Designing an antibody against acyl carrier protein 2

The target is acyl carrier protein 2 from Gammaproteobacteria: MDDIETRVRKLVAARFGVEECDIRLDSDFRNDFGAESLEVVELVMALEAEFGVEIADDDAERIETVRQAIDYLEEAVPT

The starting antibody Fv, numbered sequentially along each chain: VH: QVQLQQSGAELVKPGASVKLSCKASGYGSFNTNMYWVKQRPGQGLEWIGEIDPGTGKTNFNEKFKSKATLTVDKSSSTAYMQLSSLTSEDSAVYYCTRGRIMGYWGQGTLVTVSA VL: DIQMTQSPASLSVSVGETVTITCRASENIGRYLAWYQQKQGKSPQLLVYAVHLLADGVPSRFSGSGSGTQYSLKINSLQSEDFGSYYCQHFSSGSTTFGGGTKLEIK

Here is the predicted structure of the unmutated complex.
Amino acid sequence: MDDIETRVRKLVAARFGVEECDIRLDSDFRNDFGAESLEVVELVMALEAEFGVEIADDDAERIETVRQAIDYLEEAVPT
Amino acid sequence: QVQLQQSGAELVKPGASVKLSCKASGYGSFNTNMYWVKQRPGQGLEWIGEIDPGTGKTNFNEKFKSKATLTVDKSSSTAYMQLSSLTSEDSAVYYCTRGRIMGYWGQGTLVTVSA
Amino acid sequence: DIQMTQSPASLSVSVGETVTITCRASENIGRYLAWYQQKQGKSPQLLVYAVHLLADGVPSRFSGSGSGTQYSLKINSLQSEDFGSYYCQHFSSGSTTFGGGTKLEIK
């Protein structure tokens, strides 16, 4: 099974139509990929489904970059 | 900005089939599920089904499972819905929309089934 | 399937009044709830998503609230452009369903 970073990169690439290699950890979903606020919410919901976790509203609001998504999931998903 | 452009109005006879189109444009416009919604005159909204444009996988409201067929053409970023065995109950406006949170709607296609 | 019961079915109010529209889900849908506005002859437009987040361009007089199975849309200080129909939608778990709608008319 791919690690969390690899799985997040694949999901982000698919959702925003970018190459995995063009995704940086500091990539901002809105500023770098042109996401609207609702599209960021949809991304968070897709991450919940992919990793089998529930992301609280407060935590979801803090997820604005690829690094933030990975960091949250690394803490929330059991190894 | 995502935009959805639907095909023009259809006047069809009972028993026929019709194929409606929904062309998506804009960055990322065709990278999540496309949804179809029915609205009869003076009535509310009904979800028909959805299609994943990447895999072609569909999911339907049971009410429409035998009525509607959903397909996509990835090269043209166009979703299609075919309605079969038309009756007067199928006379409605049909919308396409993008995403589970339906933030982007087509303008609707009026289908009139008339003997 | 999760059923959405929306009330009232219609409401007659004056400009400047405050309106509350409710939706009840047949089971817990969490934050997977959105509200749509549809003006006569137009496509629906997203108004509120994730229970309380306003779509772009939506005035702050609109607010959403609720949790579990009970949800509300509130319109403070109603404006003439707010008349039309309103629908709630769940998009929890593998399916989606709309509420029956609320027609908001000028008194």
């Amino acid at each position: 099974m791919d690690d969390i970073e690899t799985r997040v990169r694949k999901l982000v690439a698919a959702r925003f139509g970018v190459e995995e290699c063009d995704i940086r950890l500091d990539s901002d979903f809105r500023n770098d990929f042109g996401a609207e606020s609702l599209e960021v919410v949809e991304l968070v919901m897709a991450l919940e489904a992919e990793f089998g976790v529930e992301i609280a509203d407060d935590d979801a609001e803090r997820i604005e970059t690829v690094r933030q998504a990975i960091d949250y999931l690394e803490e929330a998903v059991p190894t | 900005q995502v935009q959805l452009q639907q095909s023009g109005a259809e006047l069809v006879k009972p028993g026929a089939s019709v194929k409606l189109s929904c062309k998506a444009s804009g960055y990322g416009s065709f990278n999540t599920n496309m949804y179809w919604v029915k609205q009869r005159p003076g009535q509310g909204l009904e979800w028909i089904g959805e299609i994943d444009p990447g895999t072609g996988k569909t999911n339907f409201n049971e009410k429409f499972k035998s009525k509607a067929t959903l397909t996509v053409d990835k090269s043209s970023s166009t979703a299609y819905m075919q309605l079969s065995s038309l009756t007067s109950e199928d006379s409605a406006v049909y919308y396409c929309t993008r995403g589970r949170i339906m933030g982007y709607w087509g303008q609707g296609t009026l289908v009139t089934v008339s003997a | 399937d999760i059923q959405m019961t929306q009330s009232p079915a219609s409401l007659s109010v004056s400009v400047g009044e405050t309106v509350t529209i409710t939706c009840r889900a047949s089971e817990n849908i969490g934050r997977y709830l959105a509200w749509y506005q549809q003006k006569q002859g137009k496509s629906p437009q997203l108004l509120v998503y994730a229970v309380h987040l306003l779509a772009d361009g939506v005035p702050s007089r609109f607010s959403g609230s609720g949790s579990g199975t009970q949800y509300s849309l509130k319109i403070n200080s109603l404006q003439s452009e707010d008349f039309g129909s309103y629908y709630c939608q769940h998009f929890s778990s593998g399916s989606t369903t709309f509420g029956g709608g609320t027609k908001l008319e000028i008194k």

All structures and outcomes here are computed predictions, not laboratory measurements.

What happens on changing heavy-chain asparagine 31 to serine, in CDR-H1, and light-chain aspartate 56 to glutamate, in CDR-L2? Prediction: affinity is about the same, so neither edit is kept. Ser31 preserves a hydrogen bond to the target's Arg15 backbone but loses the packing there. Glu56 escapes Asp56's proximity to the target's like-charged Glu36.

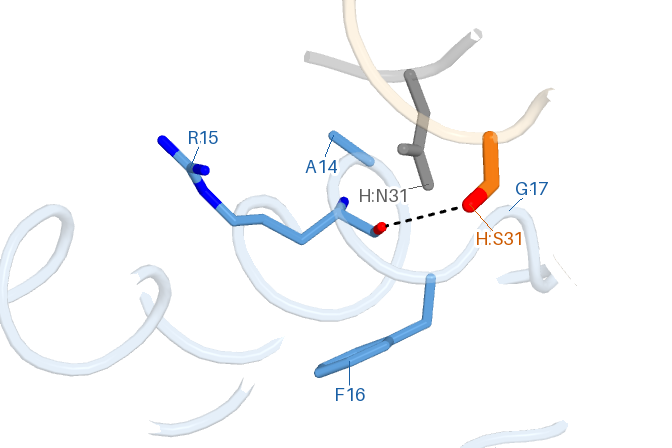
Heavy-chain asparagine 31 to serine near target Arg15, with old side chains gray, new ones orange and target residues blue throughout the close-ups. Dashes in these pictures mark polar contacts in a single prediction; the discussion ignores those that don't recur across predictions.

What about heavy-chain isoleucine 101 to asparagine, in CDR-H3? Prediction: this variant binds worse. Ile101 rests against the target's Glu42 and hydrogen-bonds to it through its own backbone. The asparagine variant cannot be placed reliably, so a preference for nonpolar bulk is only a guess.

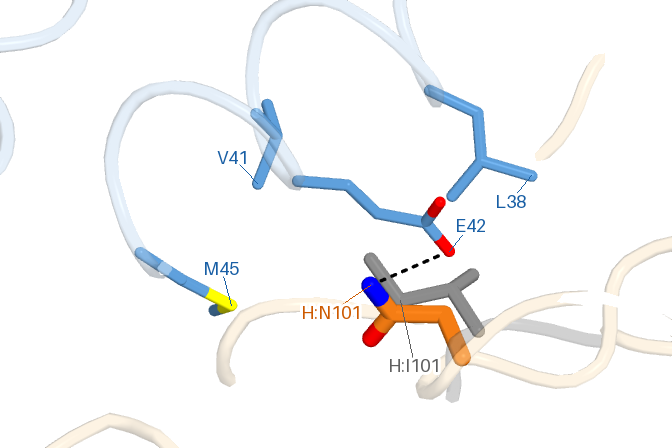
Heavy-chain isoleucine 101 to asparagine, with target Leu38, Val41 and Glu42.

How does heavy-chain threonine 32 to tryptophan, in CDR-H1, fare? Prediction: affinity rises, making this the best design so far. Threonine only grazes the target's Arg15. Tryptophan bonds to that residue's backbone and lies against target Arg15, Phe16, Glu39, Glu42 and Leu43. Burying this broad surface probably outweighs the loss of heavy-chain Asn31's hydrogen bond.

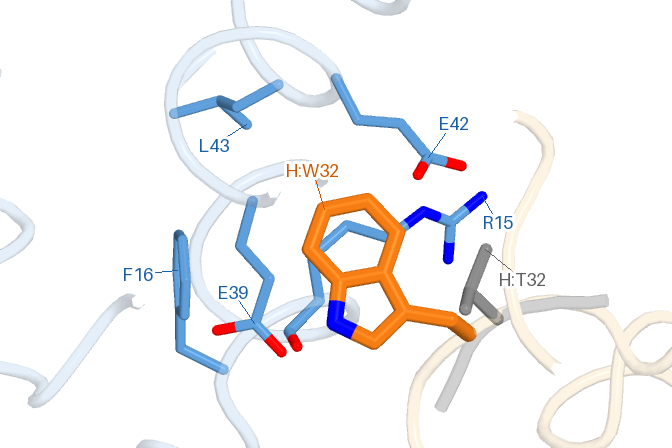
Heavy-chain threonine 32 to tryptophan, with target Arg15, Phe16 and Leu43.

Next door, what does heavy-chain asparagine 31 to threonine do? Prediction: it enhances affinity and is carried forward. Asn31 now merely leans on the target's Arg15. Thr31 keeps that contact and adds hydrogen bonds, one through its own backbone and one to the arginine's, which likely steady the loop.

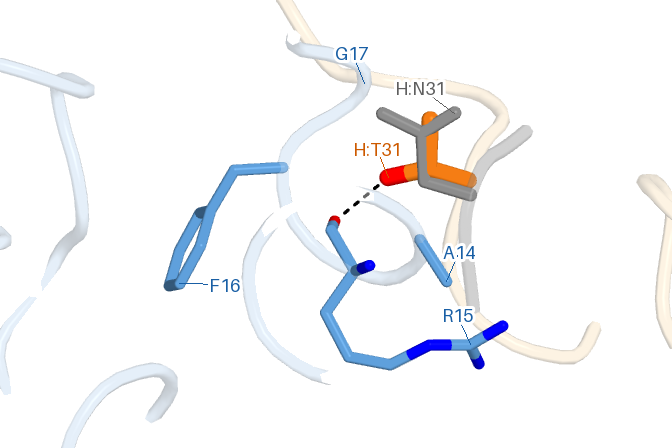
Heavy-chain asparagine 31 to threonine, with target Arg15 and Phe16.

And light-chain arginine 31 to isoleucine, in CDR-L1? Prediction: affinity falls sharply. Both side chains touch the target's Met45, but only arginine forms salt bridges with its Glu48 and Asp57. This acidic patch appears to need a positive partner.

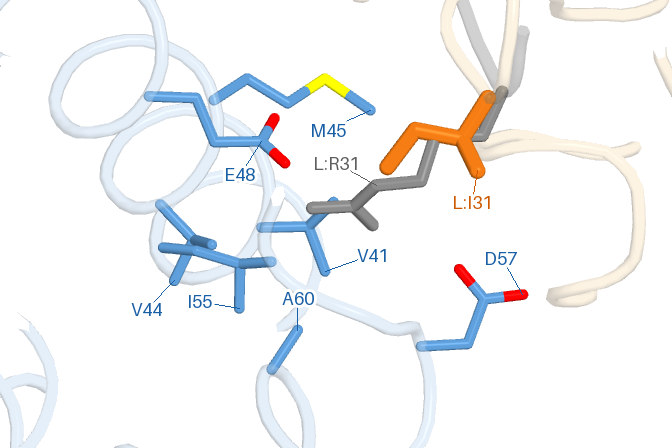
Light-chain arginine 31 to isoleucine, with target Met45, Glu48 and Asp57.

What follows from heavy-chain threonine 31 to alanine? Prediction: the edit hurts. Alanine touches target Arg15 and Phe16, but threonine's hydrogen bonds vanish, as does a salt bridge from heavy-chain Asp52 to target Arg15. The hydroxyl may help organize this polar network.

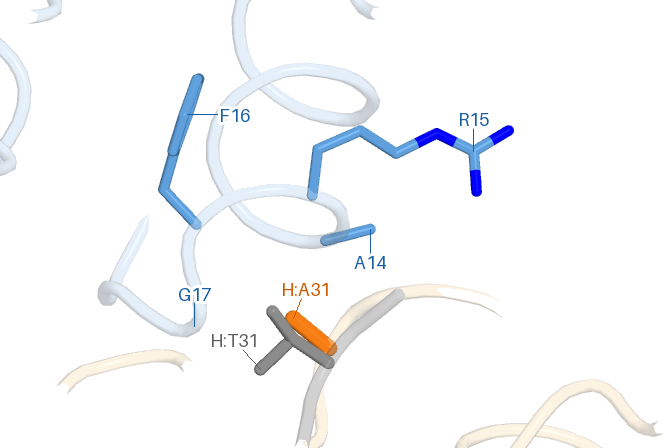
Heavy-chain threonine 31 to alanine, with target Arg15 and Phe16.

What of light-chain serine 93 to tyrosine, in CDR-L3? Prediction: binding is essentially unchanged, and serine stays. Serine has no lasting contact, while tyrosine reaches the target's Ala49, apparently too small a patch to matter.

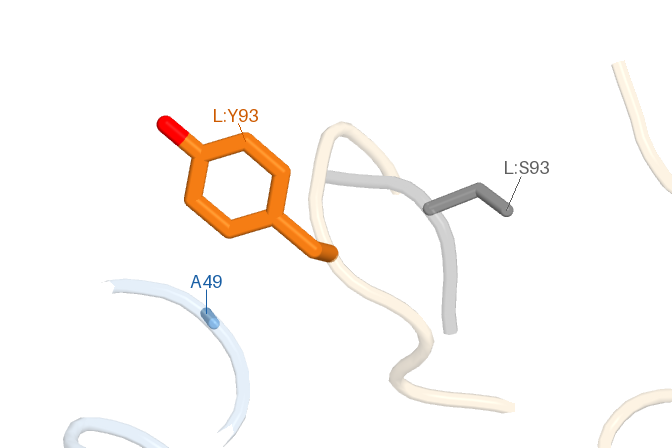
Light-chain serine 93 to tyrosine, with target Ala49.

How does the framework edit light-chain tyrosine 49 to histidine turn out? Prediction: the variant binds worse. Tyrosine covers the target's Leu38 and Val41, whereas histidine reaches only Leu38. A smaller, more polar ring probably suits this hydrophobic surface less well.

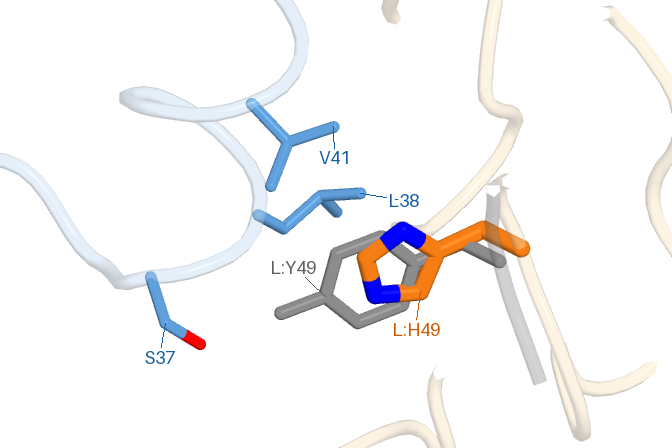
Light-chain tyrosine 49 to histidine, with target Leu38 and Val41.

What is the effect of heavy-chain isoleucine 101 to aspartate? Prediction: affinity drops steeply. Isoleucine sits against the target's Glu42, so a carboxylate here could be repelled. The modelled complex is too uncertain to confirm that.

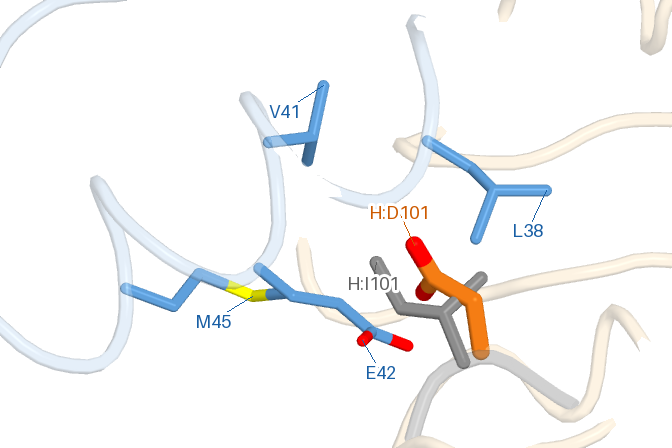
Heavy-chain isoleucine 101 to aspartate, with target Leu38, Val41 and Glu42.

Suppose we combine heavy-chain threonine 31 to asparagine with heavy-chain isoleucine 101 to asparagine? Prediction: binding is much worse. Asn31 loses threonine's bond to the target's Arg15 backbone. Asn101 adds contact with target Leu38 and hydrogen bonds to Glu42, but extra bonds need not repay the cost of burying a polar group. Each asparagine also compares poorly when tested separately, so both may contribute.

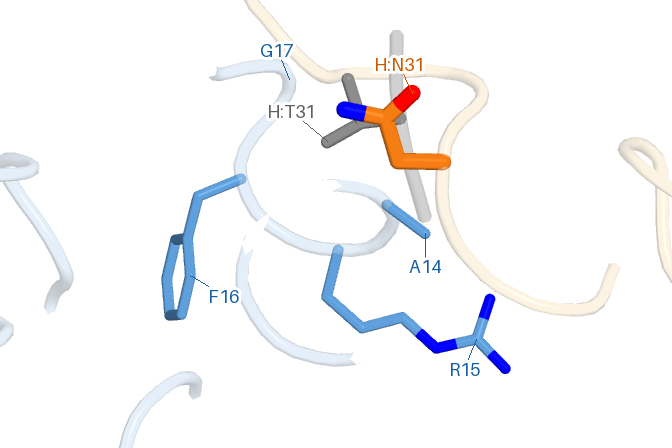
Heavy-chain threonine 31 to asparagine, with target Arg15 and Phe16.

What about heavy-chain tyrosine 27 to methionine, in CDR-H1, together with heavy-chain threonine 31 to isoleucine? Prediction: the pair greatly reduces affinity. Position 27 trades a faint touch on target Val18 for one on Phe33. Ile31 contacts target Arg15, Phe16 and Gly17 without threonine's hydrogen bonds. Heavy-chain Asp52 loses its salt bridge, and heavy-chain Trp32 leaves target Leu43. This resembles the alanine result, though neither edit is isolated.

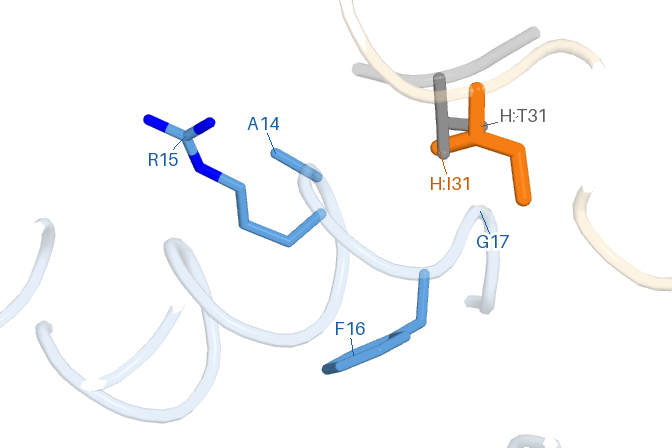
Heavy-chain threonine 31 to isoleucine, with target Arg15, Phe16 and Gly17.

How does heavy-chain arginine 100 to alanine, in CDR-H3, fare alongside light-chain serine 93 to tyrosine? Prediction: affinity rises, and both edits join the best design so far. Ala100 retains its backbone bond to the target's Glu42 and now nestles against it. Tyr93, replacing an idle serine, hydrogen-bonds to target Glu42 and covers Met45 and Ala46. Since tyrosine alone makes little difference, removing the bulky arginine may let it settle here, but alanine is never tested alone.

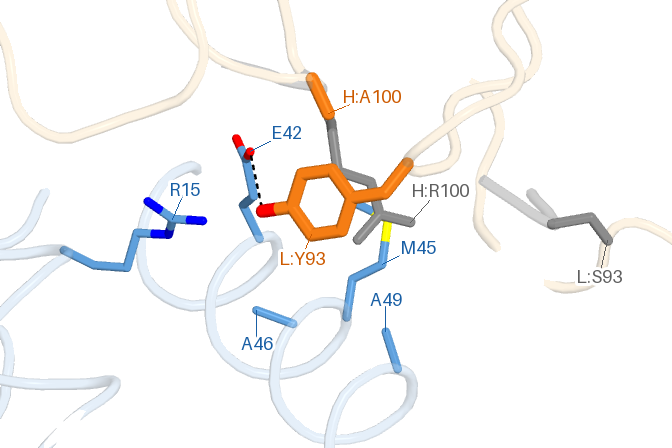
Heavy-chain arginine 100 to alanine and light-chain serine 93 to tyrosine, with the old binder overlaid on the new pose near target Glu42, Met45 and Ala46.

What does heavy-chain isoleucine 101 to methionine do? Prediction: it hurts. Methionine keeps isoleucine's current contacts with target Leu38 and Val41 and adds Glu42. However, light-chain Tyr49 loses its hydrogen bond to the target's Leu38 backbone, and light-chain Tyr93 its bond to target Glu42. Shape seems to matter as well as hydrophobicity.

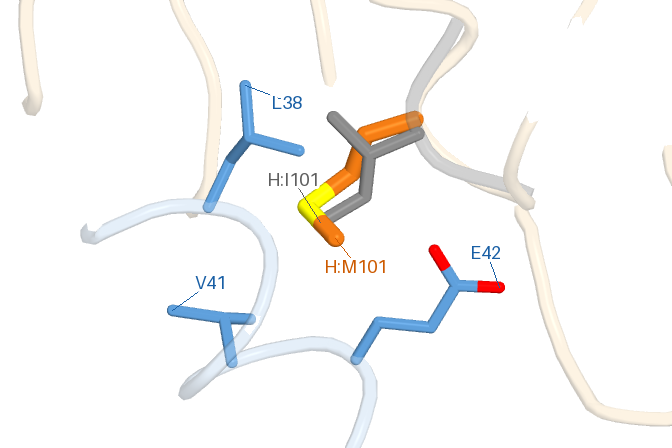
Heavy-chain isoleucine 101 to methionine, with target Leu38, Val41 and Glu42.

And light-chain tyrosine 93 to tryptophan? Prediction: affinity falls. Tryptophan lies on target Ala46 and Ala49, abandoning Met45 and the hydrogen bond to Glu42. Heavy-chain Thr31 and Tyr104 also lose hydrogen bonds. The larger ring, lacking a hydroxyl, probably cannot take tyrosine's place.

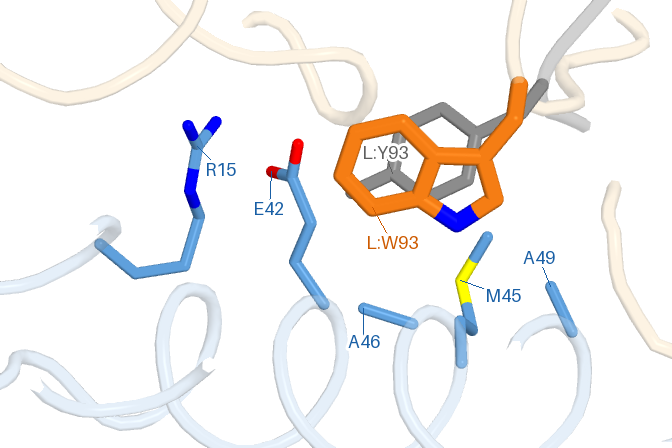
Light-chain tyrosine 93 to tryptophan, with target Glu42, Ala46 and Ala49.

What happens with light-chain phenylalanine 91 to valine, in CDR-L3? Prediction: this variant binds better and becomes the best design so far. Either residue touches the target's Met45, and heavy-chain Ile101 regains contact with target Glu42. Valine may relieve crowding, although the contacts explain little.

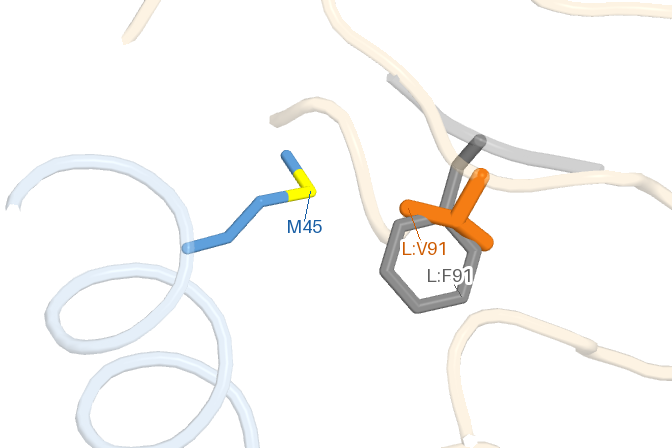
Light-chain phenylalanine 91 to valine, with target Met45.

What comes of heavy-chain tryptophan 32 to threonine? Prediction: binding is far worse. Threonine hydrogen-bonds to the target's Arg15, as light-chain Tyr93 now does, but tryptophan's broad packing disappears along with heavy-chain Asp52's salt bridge. Those new bonds seem a poor substitute for the ring.

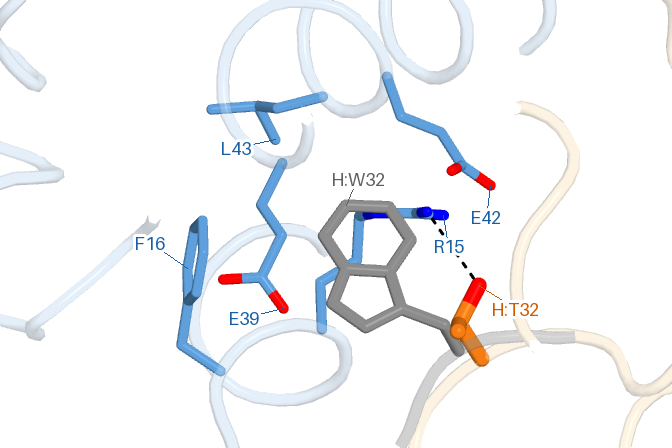
Heavy-chain tryptophan 32 to threonine, with target Arg15, Phe16 and Leu43.

How about heavy-chain tyrosine 27 to serine? Prediction: affinity holds roughly level, and tyrosine stays. It only skims target Phe16, Gly17, Val18 and Phe33, so serine's lack of any stable contact apparently costs little.

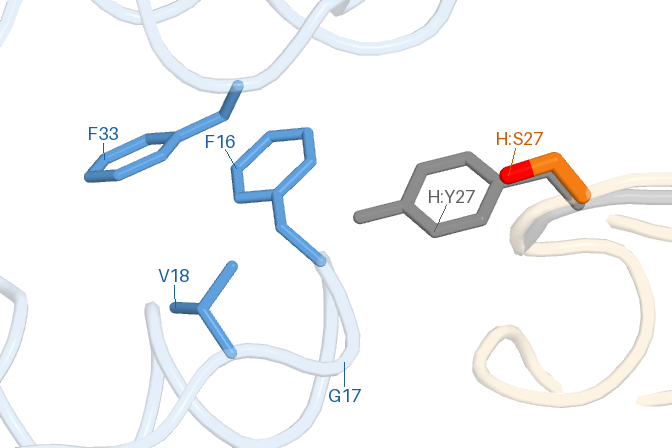
Heavy-chain tyrosine 27 to serine, with target Phe16, Val18 and Phe33.

What if we pair heavy-chain tryptophan 32 to tyrosine with heavy-chain alanine 100 to arginine? Prediction: affinity falls a long way. Tyr32 keeps target Glu39 and Glu42 but loses Arg15, Phe16 and Leu43. Arg100 retains the backbone bond to target Glu42 while bringing positive charge near target Arg15, and heavy-chain Asp52's salt bridge breaks. Lost packing and repulsion are both plausible causes.

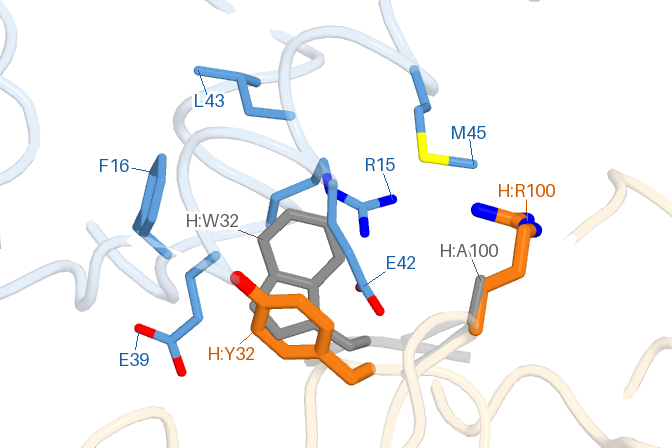
Heavy-chain tryptophan 32 to tyrosine and alanine 100 to arginine, with target Arg15, Glu39 and Glu42.

The best design overall carries heavy-chain Thr31, Trp32 and Ala100 with light-chain Val91 and Tyr93. Its interface is modelled with confidence, and it is predicted to bind far better than the start: VH: QVQLQQSGAELVKPGASVKLSCKASGYGSFTWNMYWVKQRPGQGLEWIGEIDPGTGKTNFNEKFKSKATLTVDKSSSTAYMQLSSLTSEDSAVYYCTRGAIMGYWGQGTLVTVSA VL: DIQMTQSPASLSVSVGETVTITCRASENIGRYLAWYQQKQGKSPQLLVYAVHLLADGVPSRFSGSGSGTQYSLKINSLQSEDFGSYYCQHVSYGSTTFGGGTKLEIK

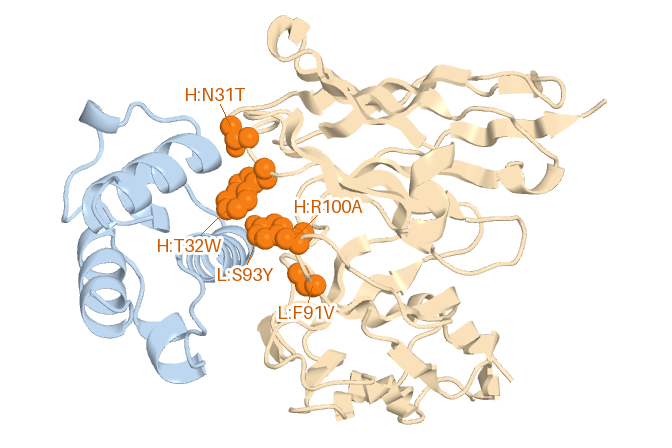
The final complex, with the target pale blue, the binder pale orange and side chains that differ from the start as orange spheres.

So what does this target want? Around its Arg15 and Phe16, the predictions favor hydrogen-bonding threonine at heavy-chain 31 and a broad tryptophan ring at 32. Along its Leu38, Val41, Glu42 and Met45, they favor branched isoleucine at heavy-chain 101, tyrosine at light-chain 49, compact valine at light-chain 91, and small heavy-chain Ala100 paired with light-chain Tyr93. Its Glu48 and Asp57 call for positive light-chain Arg31. Heavy-chain Asp52 and Arg98 bridge to target Arg15 and Glu39, and light-chain Tyr32 bonds to target Glu48, though no variant tests these positions.

The predictions argue against polar or acidic side chains at heavy-chain 101, purely nonpolar ones at heavy-chain 31, shrinking heavy-chain Trp32 and removing the charge of light-chain Arg31. They also discourage edits that gain contact while breaking neighboring hydrogen bonds.